# Reading a nanobody interface on DnrD

The target was DnrD, a bacterial aklanonic acid methyl ester cyclase: MLKLLFLLRIAMSPEQNKAIALKFYEIFDQQDTEKGRELISADIIAQGLDVVPVEGIDAVMAYGAMMFSAFPDGRHVLGEVIAEGDKVFTRGTFSGTHQGELMGMPASGKSVNFSVVHIDRIVDGKVVEHWGQGDTLTMMKQLGIIFFPGPKLILRMLRRFVLG

The starting binder was a nanobody (VHH) of 118 residues: EVQLVESGGGLVQAGGSLRLSCAASGFDVSTDYMGWYRQAPGKQRVVVASITSDGRTFYPDSVKGRFTISRDNAKNTVYLQMNSLKPEDTAVYYCAKKASSVTEGNHWGQGTQVTVSS

Backbone model:
């Protein structure tokens, strides 16, 4: 009886998978490493945080710690949550205030609020895979980073303007 | 239920001081980020002081050296000591805590008005 109930709990419903995915972002936002070890696979693979996948729970939590050193009030607001099979899609925003050093930039007090989307795969009640993307262009503009066309593009734009 | 109640605002002359209080219930102020924000009419709400659970503080340049955030864990209360007040400090001041749920917004108090006359 108890073994069967335990096995049935491992076969998670879509609603249970949604709750686990949302809890993952709460753990991330609160930097709760102890609860993280309970809900996140030790061998998690996370994509979209860096140019290459970030592997392992310690690396994922360290990435979060770096982010929240810069944005200690940082948090997700995830208004859309859709589960199918072992995957959960989330869509919303990340917001915070630049209150610590970020990539060599001293704290500026500027606010960020940008769109984020994620897909998380849940196996045996744990997050085993994460994919995410954020509107980093909006974030960088909000932090006061200015983008310029390169010299070749400037010359092409100037030729277009002159020729009509 | 998380509740934040600001008090201590009022009218003060330039150069004066005020101490704002934020009485919290439904959570422990020592375990979470706490922030003081202000909003002048027609402007965005901006941070003026913050304290993390491990005691790190932040102040923007506009108030650094004049404002001090602190907390009294026994009273579950966060304070903002505001010294050398200027007319540009006139705003509604809010205490804030991050929401624990990603489906809810942050927790804000009702705000307390600070008016600095020249």

The site spanned helical target residues, including Leu22, Tyr25, Glu26, Asp29 and Gln30, and a loop, Pro72 to Gly74, that ran into a strand, Arg75 to Leu78. Target Thr97, Gln99, Ala107 and Gly109 formed an adjoining patch. The binder's third complementarity-determining region (CDR3) faced the helix, loop and strand, while CDR1, CDR2 and the framework met the loop and the patch.

Numbering is sequential along each chain and follows no antibody scheme. All structures and outcomes here were computed rather than measured, so every effect on binding should be read as a prediction. Each step made one mutation in the current lead, the best design up to that point.

## CDR3 around target Arg75

Step 1, G105A, added a methyl group to binder Gly105, which only grazed target Arg75. The mutation was predicted to be harmful, and the starting design remained the current lead. The variant could not be placed reliably on the target. Glycine allows backbone angles that alanine disfavors, so CDR3 may have needed that freedom here.

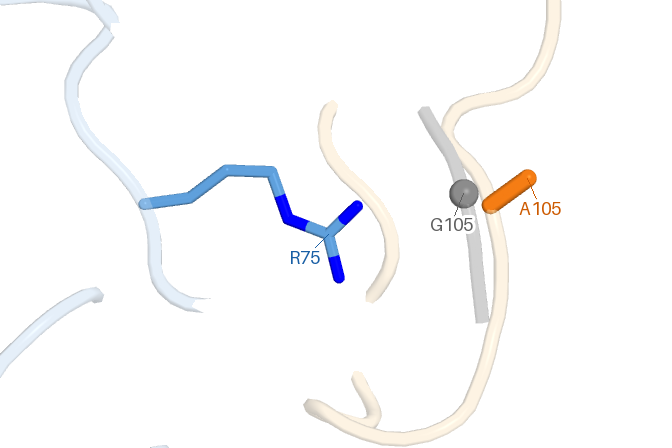
G105A is shown beside target Arg75, with the old residue in gray, the new side chain in orange and the target in blue. In every panel, a dashed line is a polar contact in that particular model; the text follows the consensus of the predictions, so the two can differ.

In step 2, A99S added a hydroxyl to binder Ala99, which had marginal contact with target Gln30 and Arg75. This variant was expected to be a stronger binder and became the current lead. Ser99 still only brushed Arg75, but binder Arg56 gained a hydrogen bond to the backbone of target Gln99. A small shift in how the binder sat may have helped, since the local contacts did not explain the gain.

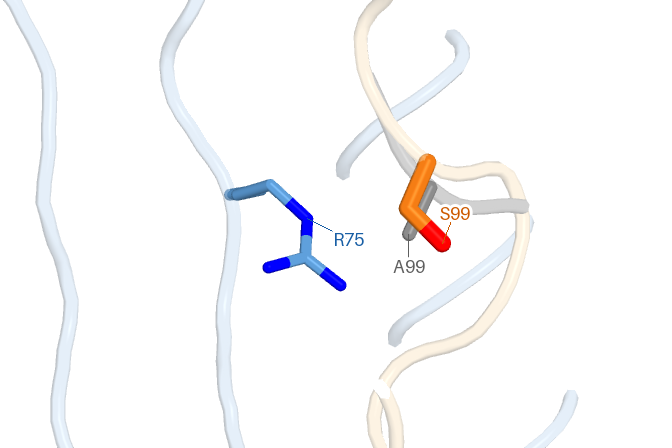
A99S is shown with target Arg75.

Step 3, E104D, shortened binder Glu104, whose backbone hydrogen-bonded to target Arg75. The result was expected to be a weaker binder and was set aside. Asp104 kept both the charge and the backbone bond, while binder Arg56 lost its bond to target Gln99. Aspartate has different backbone preferences and may have altered the loop enough to affect that distant contact.

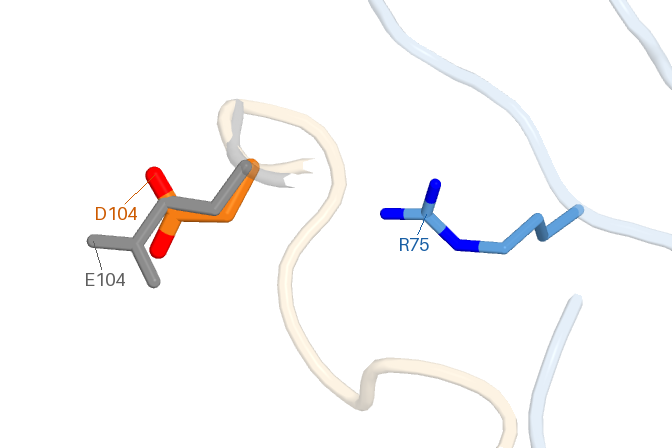
E104D is shown with target Arg75.

## CDR3 between the target's helix and loop

In step 4, K98N replaced binder Lys98, which hydrogen-bonded to the backbones of target Asp29, Pro72 and Gly74 and lay against Asp73 and Arg75. It was predicted to be very harmful, and lysine stayed. No dependable binding arrangement emerged. Lysine's long chain ends in a positive group that can donate hydrogen bonds to several carbonyl oxygens at once, and short, neutral asparagine probably could not bridge helix and loop in this way.

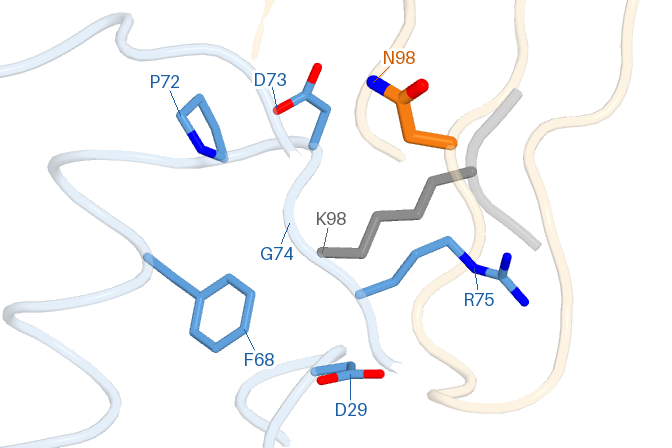
K98N is overlaid on the earlier pose, among target Asp29, Phe68 and Pro72 to Arg75.

Step 5, E104G, removed the side chain of binder Glu104, the residue bonded through its backbone to target Arg75. This was predicted to be harmless, leaving binding about the same, and the current lead kept glutamate. Gly104 made the same backbone bond. The acidic side chain therefore seemed dispensable, which suggested that aspartate had introduced a problem of its own beyond being shorter.

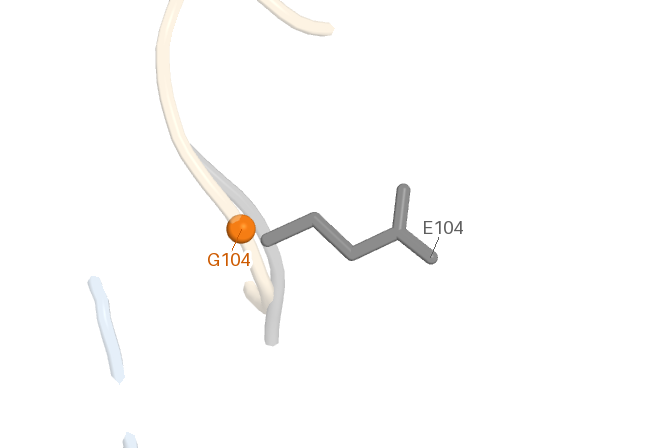
E104G is shown with no target residue near enough to draw.

For step 6, T103D put a negative charge at binder Thr103, which lightly touched target Leu22 and Leu78. A much weaker binder was expected, so the mutation was dropped. Its position on the target was uncertain. A carboxylate is costly to strip of water beside two leucines, and losing threonine's branched shape may also have unsettled the loop.

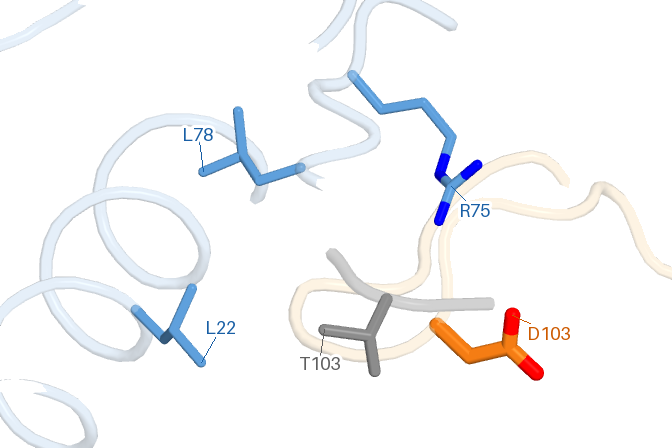
T103D is overlaid on the earlier pose, near target Leu22, Arg75 and Leu78.

Step 7, S100D, changed binder Ser100, which sat just within reach of target Glu26 and Gln30. The predicted harm was large, and serine was retained. The model gave no trustworthy contacts for the variant. Repulsion from Glu26 was one plausible cause, since even a residue making little contact feels nearby charges.

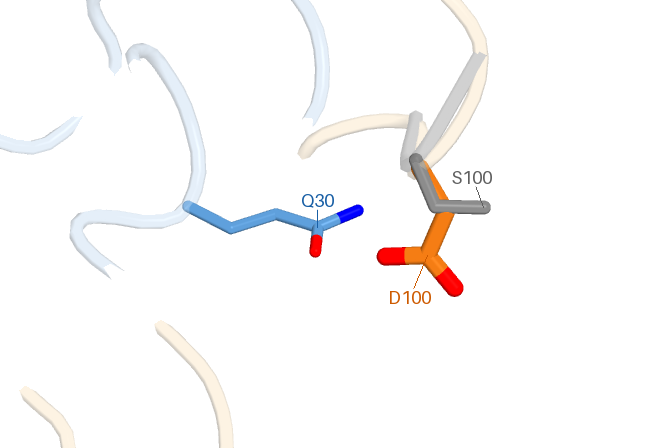
S100D is shown with target Gln30.

In step 8, K98W put tryptophan in place of binder Lys98, the link to the backbones of target Asp29, Pro72 and Gly74. The variant was expected to be a far weaker binder and was not kept. It had no convincing placement. A rigid, uncharged indole with one hydrogen-bond donor was probably a poor match for a cluster of carbonyls.

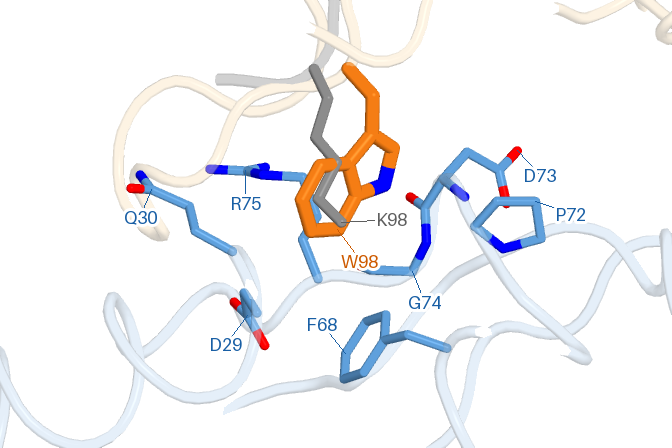
K98W is overlaid on the earlier pose, among target Asp29, Gln30, Phe68 and Pro72 to Arg75.

Step 9, K98S, tried a small polar residue against the same target backbone groups that binder Lys98 engaged. This was predicted to be very harmful too, leaving the current lead unchanged. Again the binding geometry was unresolved. Since small and large replacements both fared badly, the likely common cause was the loss of lysine's reach and charge.

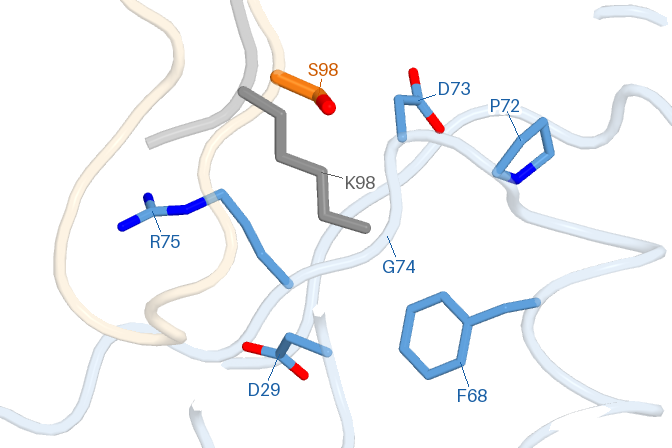
K98S is overlaid on the earlier pose, among target Asp29, Phe68 and Pro72 to Arg75.

## CDR1 over target Pro72

In step 10, Y33W enlarged binder Tyr33, which rested on target Pro72, Asp73 and Gln99 and hydrogen-bonded to Gln99. Weaker binding was predicted, so tyrosine stayed. The new contacts could not be assigned with confidence. Tryptophan remains aromatic, but it may have been too broad here, and it lacks the hydroxyl that probably bonded to Gln99.

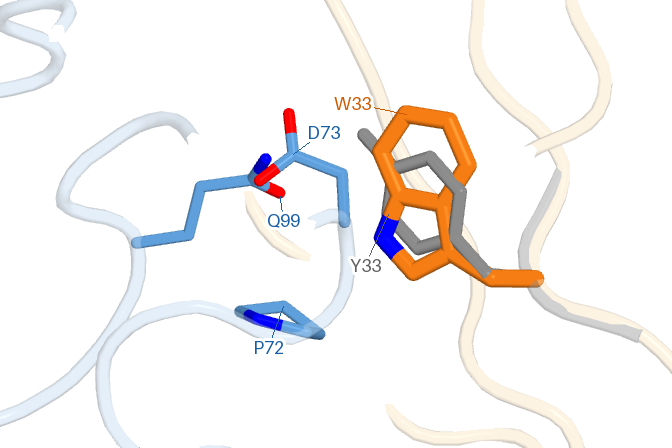
Y33W is overlaid on the earlier pose, with target Pro72, Asp73 and Gln99.

## CDR3 along the target's strand and loop

Step 11, V102T, exchanged a methyl for a hydroxyl in binder Val102. The valine nestled among target Leu22, Tyr25, Glu26, His76 and Leu78, and its backbone hydrogen-bonded to that of Leu78. The mutation was predicted to be harmful and was left out. Thr102 kept the backbone bond but lost its packing against both leucines, although binder Ser99 now pressed against target Arg75. Because the two side chains are so alike in shape, the result suggested a preference for a nonpolar group.

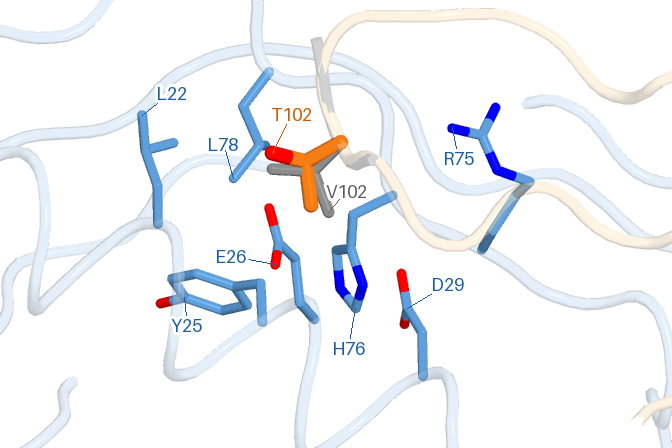
V102T is shown among target Leu22, Tyr25, Glu26, His76 and Leu78.

In step 12, N106L replaced binder Asn106, a hydrogen-bond partner of target Arg75. It was predicted to be helpful and joined A99S in the current lead. Leu106 lay against Arg75, while the backbones of binder Ser101 and Glu104 lost their hydrogen bonds to that arginine. Arginine offers a hydrocarbon stem as well as a charged tip, and covering it may have been worth more than polar bonds that compete with water.

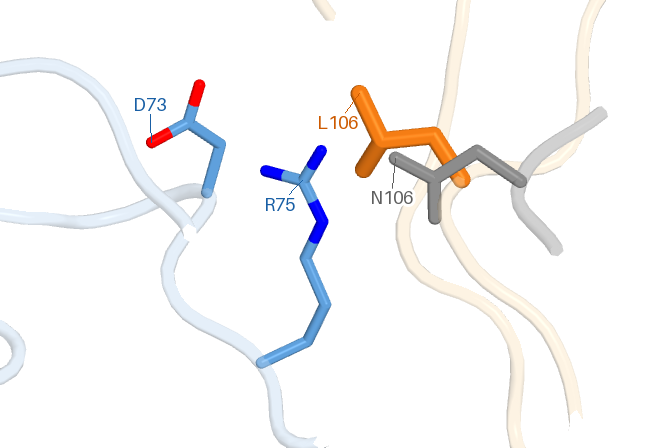
N106L is shown with target Asp73 and Arg75.

Step 13 applied K98N to this new lead, in which binder Lys98 still bonded to the backbones of target Asp29, Pro72 and Gly74 and touched Asp73. The variant was expected to be a much weaker binder and was discarded. It adopted a different pose, with Asn98 against target Gly109. The move supported the idea that lysine fixed the binder's position on the site.

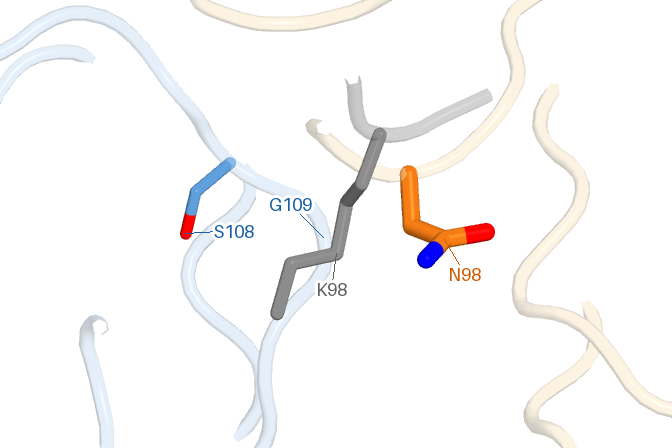
K98N is shown with the earlier binder overlaid on the new pose, beside target Ser108 and Gly109.

## CDR2 around target Gln99

Step 14, R56Q, changed binder Arg56, which by then hydrogen-bonded to the backbones of target Ser69 and Gln99. The mutation was predicted to be very harmful, and arginine was kept. No reliable pose was obtained. Glutamine can also donate hydrogen bonds, but being shorter and neutral, it probably could not hold both stretches of backbone.

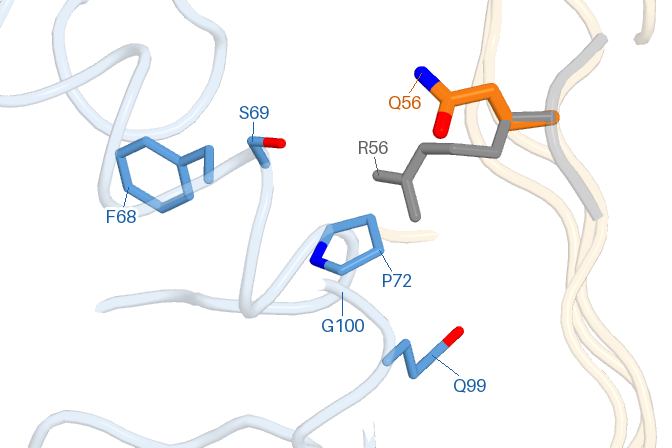
R56Q is overlaid on the earlier pose, near target Phe68, Ser69, Pro72, Gln99 and Gly100.

In step 15, F58W enlarged binder Phe58, whose ring lay across target Gln99, Ala107 and Gly109. A stronger binder was expected, and the mutation entered the current lead. Trp58 touched the same residues, so new partners did not explain the gain. Alanine and glycine leave an open surface, which the wider ring may have covered more fully.

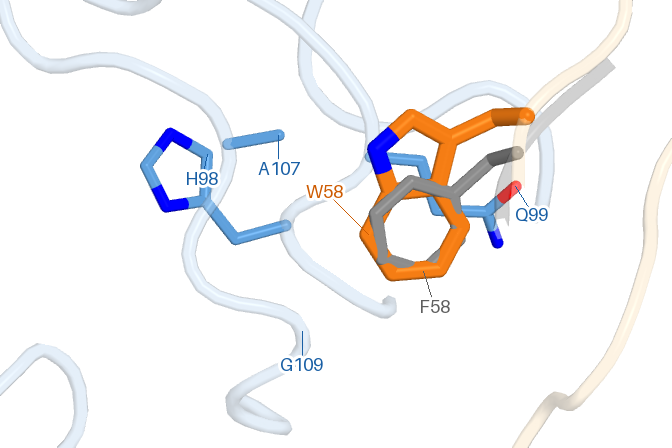
F58W is shown with target His98, Gln99, Ala107 and Gly109.

## The interface as a whole

The best design of the series carried A99S, N106L and F58W: EVQLVESGGGLVQAGGSLRLSCAASGFDVSTDYMGWYRQAPGKQRVVVASITSDGRTWYPDSVKGRFTISRDNAKNTVYLQMNSLKPEDTAVYYCAKKSSSVTEGLHWGQGTQVTVSS

It was expected to be a far stronger binder than the starting design, although its interface was modeled with only moderate confidence. In this complex, the backbone of binder Ser99 also hydrogen-bonded to target Gln30.

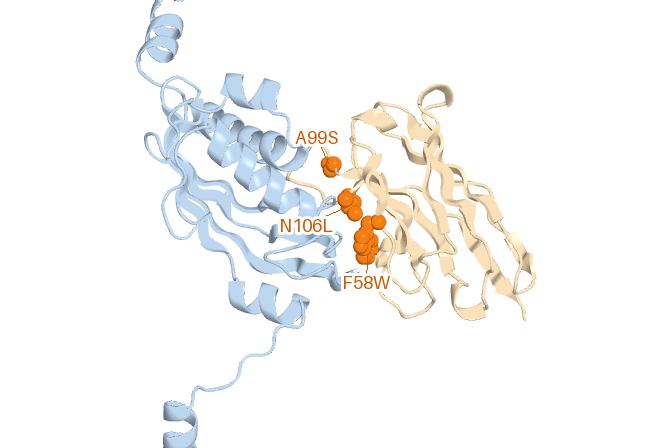
The final complex is shown with the target in pale blue, the binder in pale orange and the side chains that differ from the start as orange spheres.

The predictions favored long, positive side chains reaching the target's backbone, supplied by binder Lys98 and Arg56. They also favored nonpolar packing, with binder Val102 beside target Leu22 and Leu78, Leu106 on target Arg75, and the broad ring of Trp58 over target Ala107 and Gly109. Tyrosine was preferred to tryptophan at binder position 33, and serine to alanine at 99. Binder Tyr37, Val47, Ser50 and Thr52 also contacted the target but were never varied.

The predictions argued against replacing binder Lys98 or Arg56 with the neutral residues tried, placing aspartate at 100, 103 or 104, making 102 polar, or adding a methyl to Gly105. Glycine was tolerated at 104, where the modeled contact ran through the backbone.